# Designing a nanobody against an HTH tetR-type domain-containing protein

The target is an HTH tetR-type domain-containing protein.

Target sequence: MRAGLTTERVVRAGAELADEVGFDRVTVSEVARRFDVKVASLYSHVKSSQDLKIRIALFALEELAERVADALAGRAGKDALAAYANAYRDYARQHPGRADAARTRLDHETALASAGVRHSEMTRAILRGYDLAEPEQTHAVRLLGGVFQGYVSLEMSGSFSHSAPDPEVSWARVLDALDALLRNWPTDPAR

Starting nanobody: QVQLVESGGGMVQPGGSLRLSCAASGFTISDYVMSWVRRAPGKGPEWVSYIEPGDGKTIYADSVKGRFTISRDNAKNTLYLQMNSLKPEDTALYYCARLGDYGAIRLHYWGQGTQVTVSS

Modelled complex:
Amino acid sequence: MRAGLTTERVVRAGAELADEVGFDRVTVSEVARRFDVKVASLYSHVKSSQDLKIRIALFALEELAERVADALAGRAGKDALAAYANAYRDYARQHPGRADAARTRLDHETALASAGVRHSEMTRAILRGYDLAEPEQTHAVRLLGGVFQGYVSLEMSGSFSHSAPDPEVSWARVLDALDALLRNWPTDPAR
Amino acid sequence: QVQLVESGGGMVQPGGSLRLSCAASGFTISDYVMSWVRRAPGKGPEWVSYIEPGDGKTIYADSVKGRFTISRDNAKNTLYLQMNSLKPEDTALYYCARLGDYGAIRLHYWGQGTQVTVSS
């Protein structure tokens, strides 16, 4: 007899399935098939496939936060930038479906109850090295998120396969460039 | 830098009213989703209300609908929570929060909180 079905086990199975078939393809029916259980058994734990996807997103945010926290160890500025960026890249390469899930749009109440608070603390550790005022912090966060997601997405899709320079070297140069840009952030020309 | 400072908490009898304030500095509150969140003793955070940027659409948790009103004064850069018909269940530490965008990297801000105690 397998161990009993719990909400945690259902969500973990959904996360694993997301990594195998893509987050967009995760449904309660597919998780039930993976566990070799009736769909009805899963509905005692989740309300719908959408509810399951939200729970996978929350799980992935927590898992990534734990990975980043281990790497961060009280660092700030460039060291925190590198720690967060490297942990994100490693996570997304190992768990592409979970990385996609972690970017799920959460409603306001769900976001405030999520590991997003922990992620915010770590983002502030990065920003402490650069002393940006708003709205420049908001712009910088958008820049960092776009670069992390975009670079890793292109890397994983094989987009760098037509040239010899090692993407690992390019990644290091990207982090150096982001540090330099954040240190010399363009001044808002408008009053 | 970004700061959120709550005030207006205190002790009140059931059925009473309080108005909480959150003075924001370092950013324009009308540009972000602003929220009130509370944490009762021994419990996790419970979302209370939020107000959207721009036109200021307001949303409330079912437990406070009809009793609480969120508002903001953009000229003073201040968020408010008017709490009427208070119940012992409303006893909590109330936080003002600014929600950030969602994505690969996130940035939310929280105040220190102001205590509301409703007791007979």

Every structure and every effect on binding described here comes from computation, not from experiment.

## CDR3 and the target's helices

What happens when the nanobody, numbered sequentially along its chain, takes both Tyr102Asp and Arg106Gln in CDR3? Tyr102 rests against target Arg105, while Arg106 touches target Leu61 and hydrogen-bonds to the backbone of Ala102 and, through its own backbone, to Thr123.

The mutant ranks far worse, so the starting design remains the baseline. No reliable binding pose emerges. Lost packing or altered charge may be responsible, but the two substitutions cannot be judged separately.

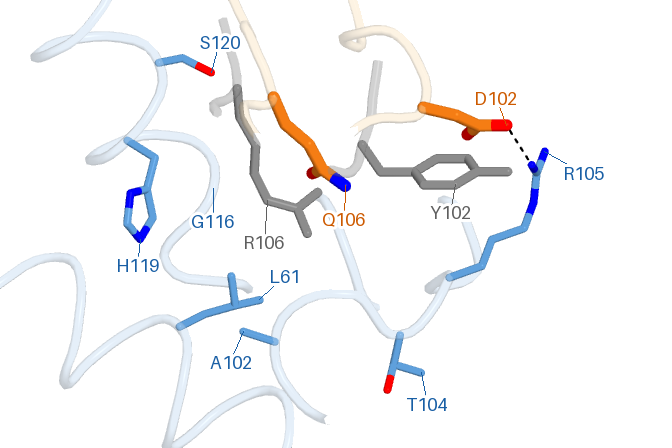
Tyr102Asp and Arg106Gln, with old side chains in gray, new ones in orange, and target residues including Leu61, Ala102 and Arg105 in blue. In every panel, a dashed line is a polar contact in that particular model; a bond that most other predictions lack is treated as absent in the text.

How does the binder respond to His108Phe? Its His108 lies against target Gly116 and Ser120, with backbone hydrogen bonds to Ser120 and Arg124.

The substitution is predicted to be tolerated, without gain, and is not kept. Phenylalanine retains the Ser120 contact and both hydrogen bonds, probably because backbone bonds depend little on the side chain.

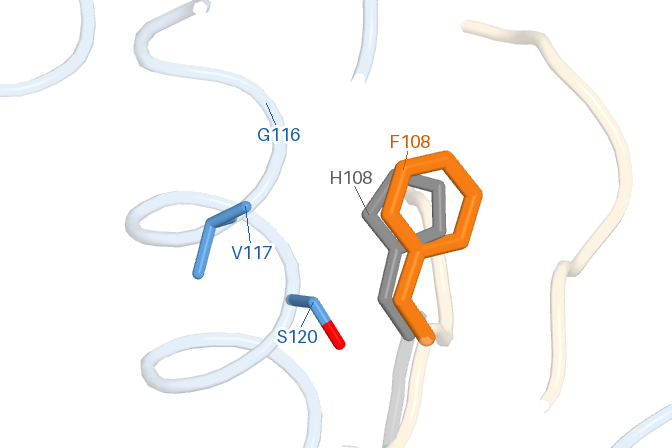
Binder substitution His108Phe beside target Gly116, Val117 and Ser120.

What does Ala104Leu do? This CDR3 alanine touches target Tyr88 and Gly145, and its backbone hydrogen-bonds to Tyr84.

The mutant ranks about the same, and the baseline stands. Leucine keeps the Tyr84 bond and the Tyr88 contact while trading Gly145 for Phe148, apparently an even exchange.

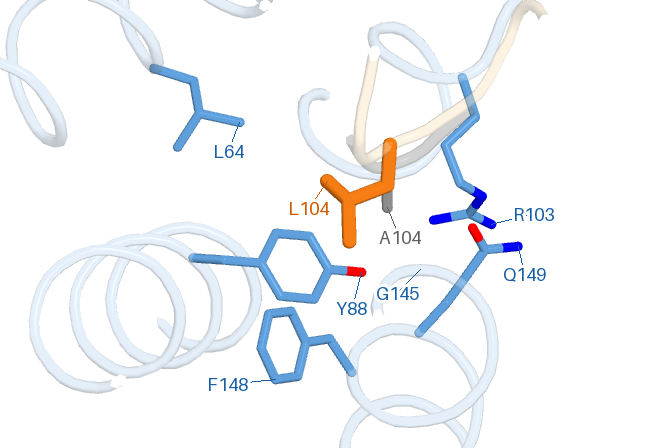
Ala104Leu with target Tyr88, Gly145, Phe148 and Gln149.

How does Arg98His fare at the base of CDR3, where arginine forms a salt bridge with target Glu134?

It is predicted to be severely damaging and is dropped. The complex cannot be modelled with confidence. Histidine is shorter and mostly uncharged, so it probably cannot supply an ion pair that helps position this version of the loop.

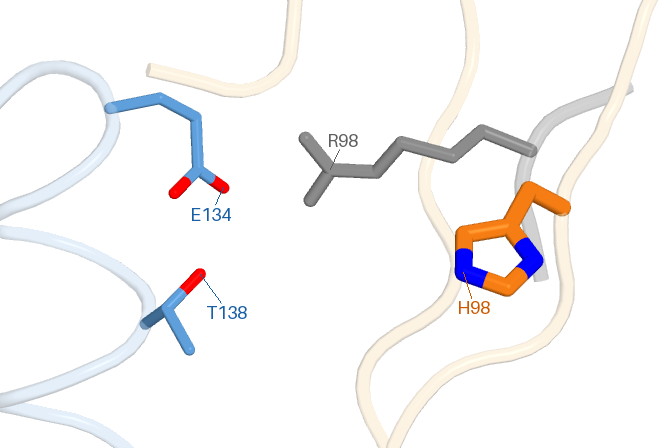
Arg98His near target Glu134 and Thr138.

Does moving a side-chain branch, as in Ile105Leu, matter? Binder Ile105 sits among target Tyr84, Thr123, Val141 and Leu144.

This mutant is predicted to bind more tightly and becomes the baseline. Leucine exchanges Val141 for Phe148, and binder Leu107 gains contacts with target Leu127 and Gln137. Branching farther from the backbone may suit this largely hydrophobic pocket better.

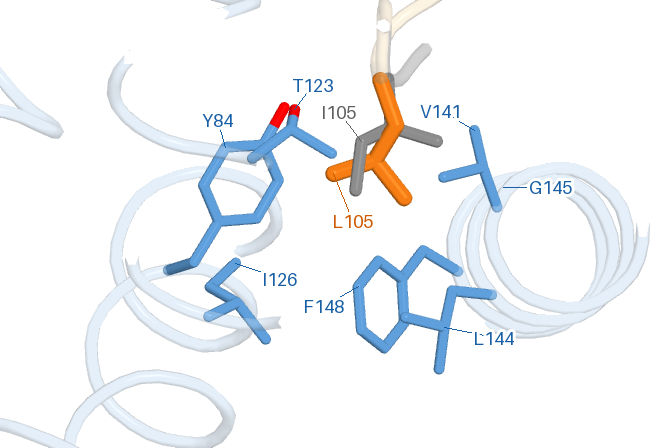
Ile105Leu among target Tyr84, Thr123, Val141, Leu144 and Phe148.

What follows from Leu107Trp? The binder's leucine touches target Thr123, Arg124, Leu127, Gln137 and Val141.

The mutant ranks far worse, and leucine stays. With no dependable pose to inspect, one possible reading is that the loop, as it stands, cannot accommodate the large indole ring.

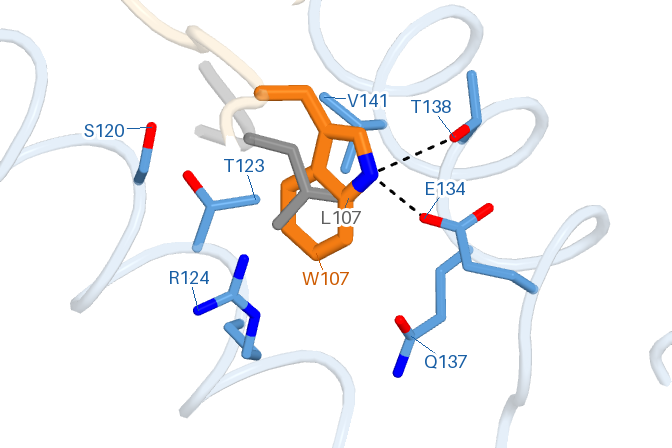
Leu107Trp with target Thr123, Arg124, Gln137 and Val141.

## CDR2, CDR1 and the pocket around target Tyr84

What is the effect of Tyr50Leu in CDR2, where tyrosine leans on target His108?

Predicted binding is essentially unchanged, and the baseline holds. Leucine still reaches target His108, suggesting that this contact needs no aromatic ring. Nearby, binder Val33 loses that histidine while Trp47 gains target Leu112.

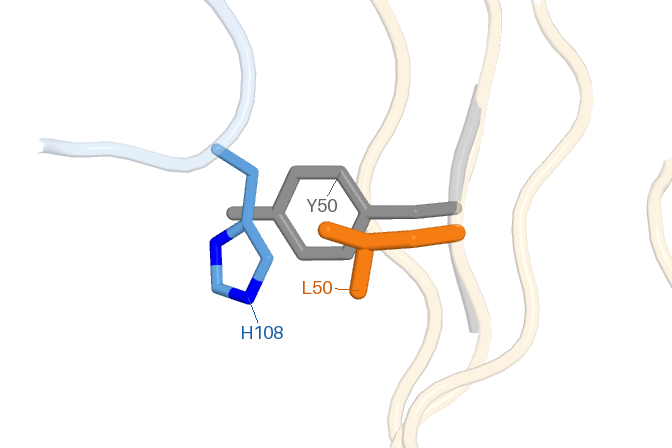
Tyr50Leu next to target His108.

How do Leu105Asn and Arg106Gln perform together? Leu105 contacts target Tyr84, Thr123, Leu144 and Phe148. Arg106 touches target Leu61 and His119 and has its hydrogen bonds to Ala102 and Thr123.

The mutant is predicted to bind more weakly and is set aside. Asn105 hydrogen-bonds to Tyr84 but gives up leucine's packing, and Gln106 retains only the backbone bond to Thr123. Binder Tyr102 and Ala104 also lose contacts. The polar amides probably fill the site poorly, though neither can be blamed alone.

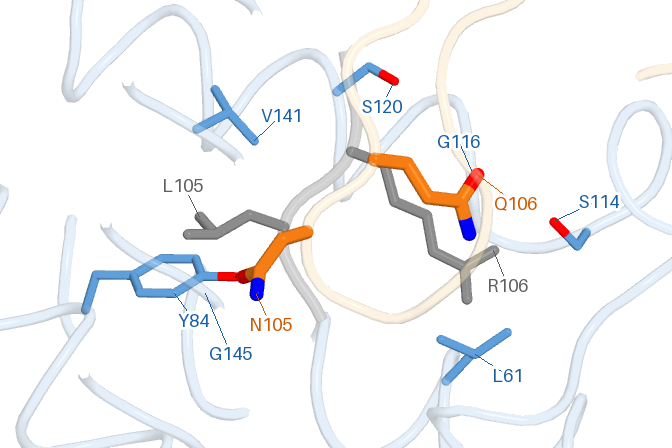
Leu105Asn and Arg106Gln with target Leu61, Tyr84, Ser120 and Val141.

And Leu105Gly on its own, replacing the side chain that meets target Tyr84, Thr123, Leu144 and Phe148?

It ranks far worse, so Leu105 remains. No convincing pose is found. Glycine would leave the pocket empty and make the loop more flexible, and either could explain the result.

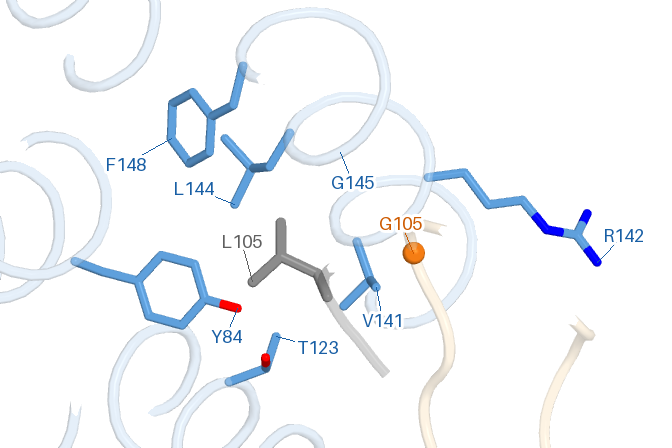
Leu105Gly among target Tyr84, Thr123, Leu144 and Phe148.

What comes of Ser35Leu in CDR1, where serine only grazes target Leu112?

The ranking hardly moves, and serine is retained. Leucine does pack against Leu112, and binder Glu52 gains a hydrogen bond to target His108. However, CDR3 contacts shift, and its bonds to target Tyr84 and Ala102 disappear, so gains and losses may cancel.

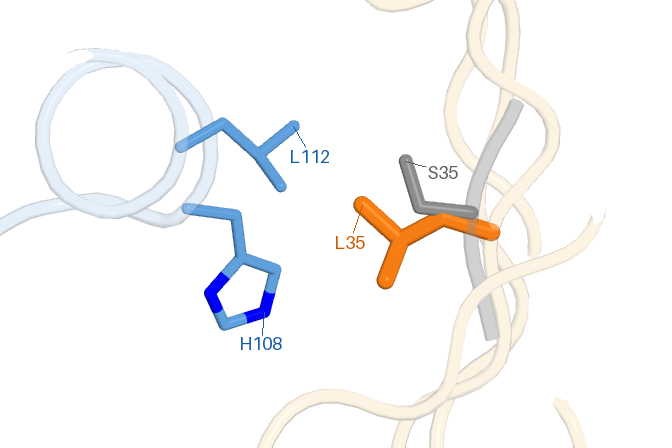
Ser35Leu beside target His108 and Leu112.

How does Ala104Leu fare with Leu105 as its neighbor? Here the alanine touches target Tyr88 and makes its backbone bond to Tyr84.

The substitution is predicted to be advantageous and joins the baseline. Leu104 keeps the hydrogen bond and lies against target Tyr84, Tyr88, Phe148 and Gln149. Since it made no difference beside Ile105, the adjacent side chain probably influences how well it settles against these aromatic rings.

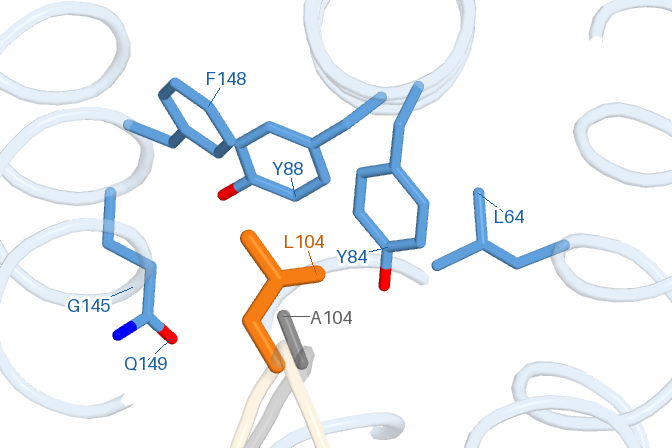
Ala104Leu with target Tyr84, Tyr88, Phe148 and Gln149.

## CDR3 around target Ser120 and Thr123

What does Arg106Trp change? The binder's arginine touches target Leu61 and His119, bonds to the Ala102 backbone, and uses its own backbone to bond to Thr123.

The mutant ranks level with the baseline and is not adopted. Tryptophan loses the Ala102 bond but keeps the rest and spreads onto target Leu106, Ala111, Gly116 and Ser120. Meanwhile, binder Phe27 and Tyr32 let go of target Glu134, and Tyr32 of Thr138, which may offset the added packing.

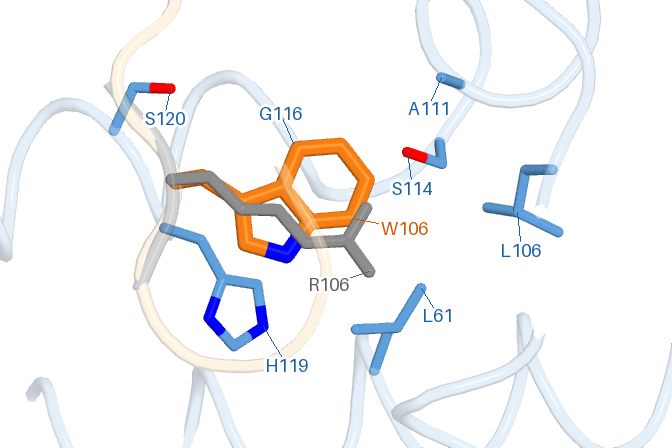
Arg106Trp among target Leu61, Leu106, Ala111, His119 and Ser120.

What does Leu107Trp do now that Leu104 is present? Binder Leu107 contacts target Thr123, Arg124, Leu127 and Val141.

Predicted binding is much weaker, and the baseline is unchanged. Yet tryptophan keeps those contacts, adds target Gln137 and Thr138, and hydrogen-bonds to Glu134 and Thr138. Binder Phe27 and Tyr32 disengage, but they also did so with Arg106Trp at no net cost, so the contacts do not explain the drop.

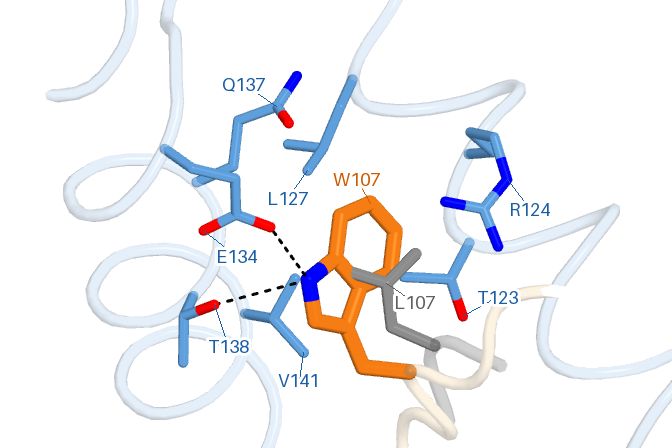
Leu107Trp with target Arg124, Leu127, Glu134, Thr138 and Val141.

What if the binder takes Arg106Trp and His108Phe together? Arg106 engages target Leu61, Ala102, His119 and Thr123. Binder His108 touches target Gly116 and Ser120, with backbone bonds to Ser120 and Arg124.

The pair ranks better, and both substitutions enter the baseline. Trp106 makes the same contacts as it did alone, and Phe27 and Tyr32 again disengage. Phe108 keeps its backbone bonds but now packs against target Ala111 and Leu112. Neither substitution helped when tried singly, which suggests cooperation: tryptophan covers Gly116 and Ser120 while phenylalanine finds a hydrophobic patch nearby.

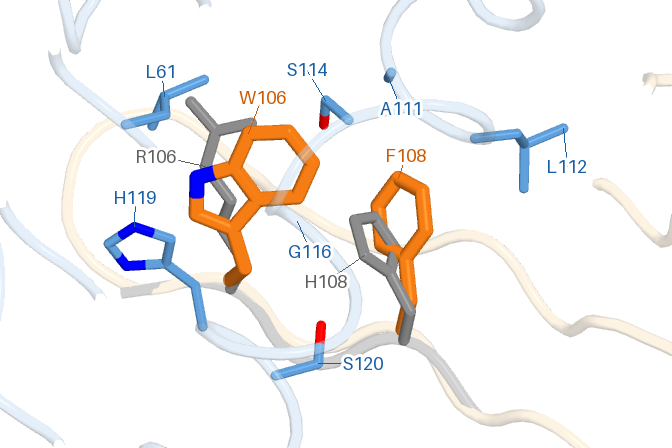
Binder substitutions Arg106Trp and His108Phe with target Leu61, Ala111, Leu112, Gly116 and Ser120.

How does Leu107Trp behave between Trp106 and Phe108? In this baseline, the leucine touches only target Gln137.

The mutant is predicted to bind more tightly and is carried forward. Trp107 lies against target Thr123, Arg124, Leu127, Gln137, Thr138 and Val141 and hydrogen-bonds to Glu134 and Thr138, while binder Arg98 loses its salt bridge. Tryptophan had these same partners in the previous Leu107Trp mutant, so the difference probably lies in its neighbors. They may reposition the loop, leaving a space that leucine fills poorly and tryptophan can occupy without strain.

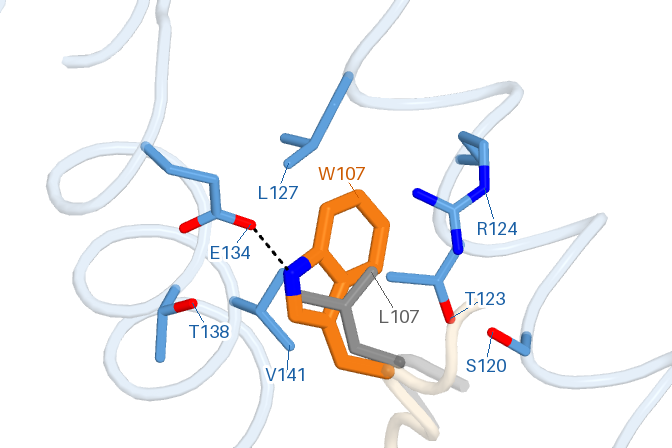
Leu107Trp among target Thr123, Arg124, Leu127, Glu134, Thr138 and Val141.

## The whole interface

The best design combines Ala104Leu, Ile105Leu, Arg106Trp, Leu107Trp and His108Phe. It ranks far better than the starting nanobody, and its interface is predicted with confidence.

Final sequence: QVQLVESGGGMVQPGGSLRLSCAASGFTISDYVMSWVRRAPGKGPEWVSYIEPGDGKTIYADSVKGRFTISRDNAKNTLYLQMNSLKPEDTALYYCARLGDYGLLWWFYWGQGTQVTVSS

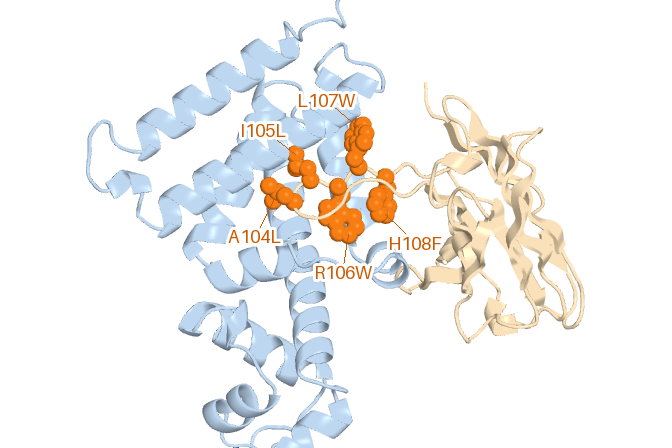
The final complex, with the target pale blue, the binder pale orange and the side chains that differ from the start as orange spheres.

The predictions favor a hydrophobic CDR3 stretch laid against the target's helices. Leucines at binder positions 104 and 105 suit the region lined by target Tyr84, Tyr88, Leu144 and Phe148. Aromatic residues at binder positions 106 to 108 are favored as a set: Trp106 for broad packing, Phe108 against target Leu112, and Trp107 for packing and hydrogen bonds to target Glu134 and Thr138. The loop's backbone bonds to target Ser120, Thr123 and Arg124 persist from the starting design.

Around this core, binder Asp101 pairs with target Arg142, and Val33, Val37, Trp47, Tyr50 and Leu99 cover the patch around target His108 and Leu112. Of these, only position 50 was varied, and leucine is predicted to serve about as well there.

The predictions disfavor glycine at binder position 105, Gln106 combined with either Asp102 or Asn105, and Trp107 without its aromatic neighbors. They also disfavor histidine at 98 in the starting loop, although the best design does without the Arg98 salt bridge. Extra contacts alone do not ensure tighter predicted binding, so each bulky side chain is best judged alongside its neighbors.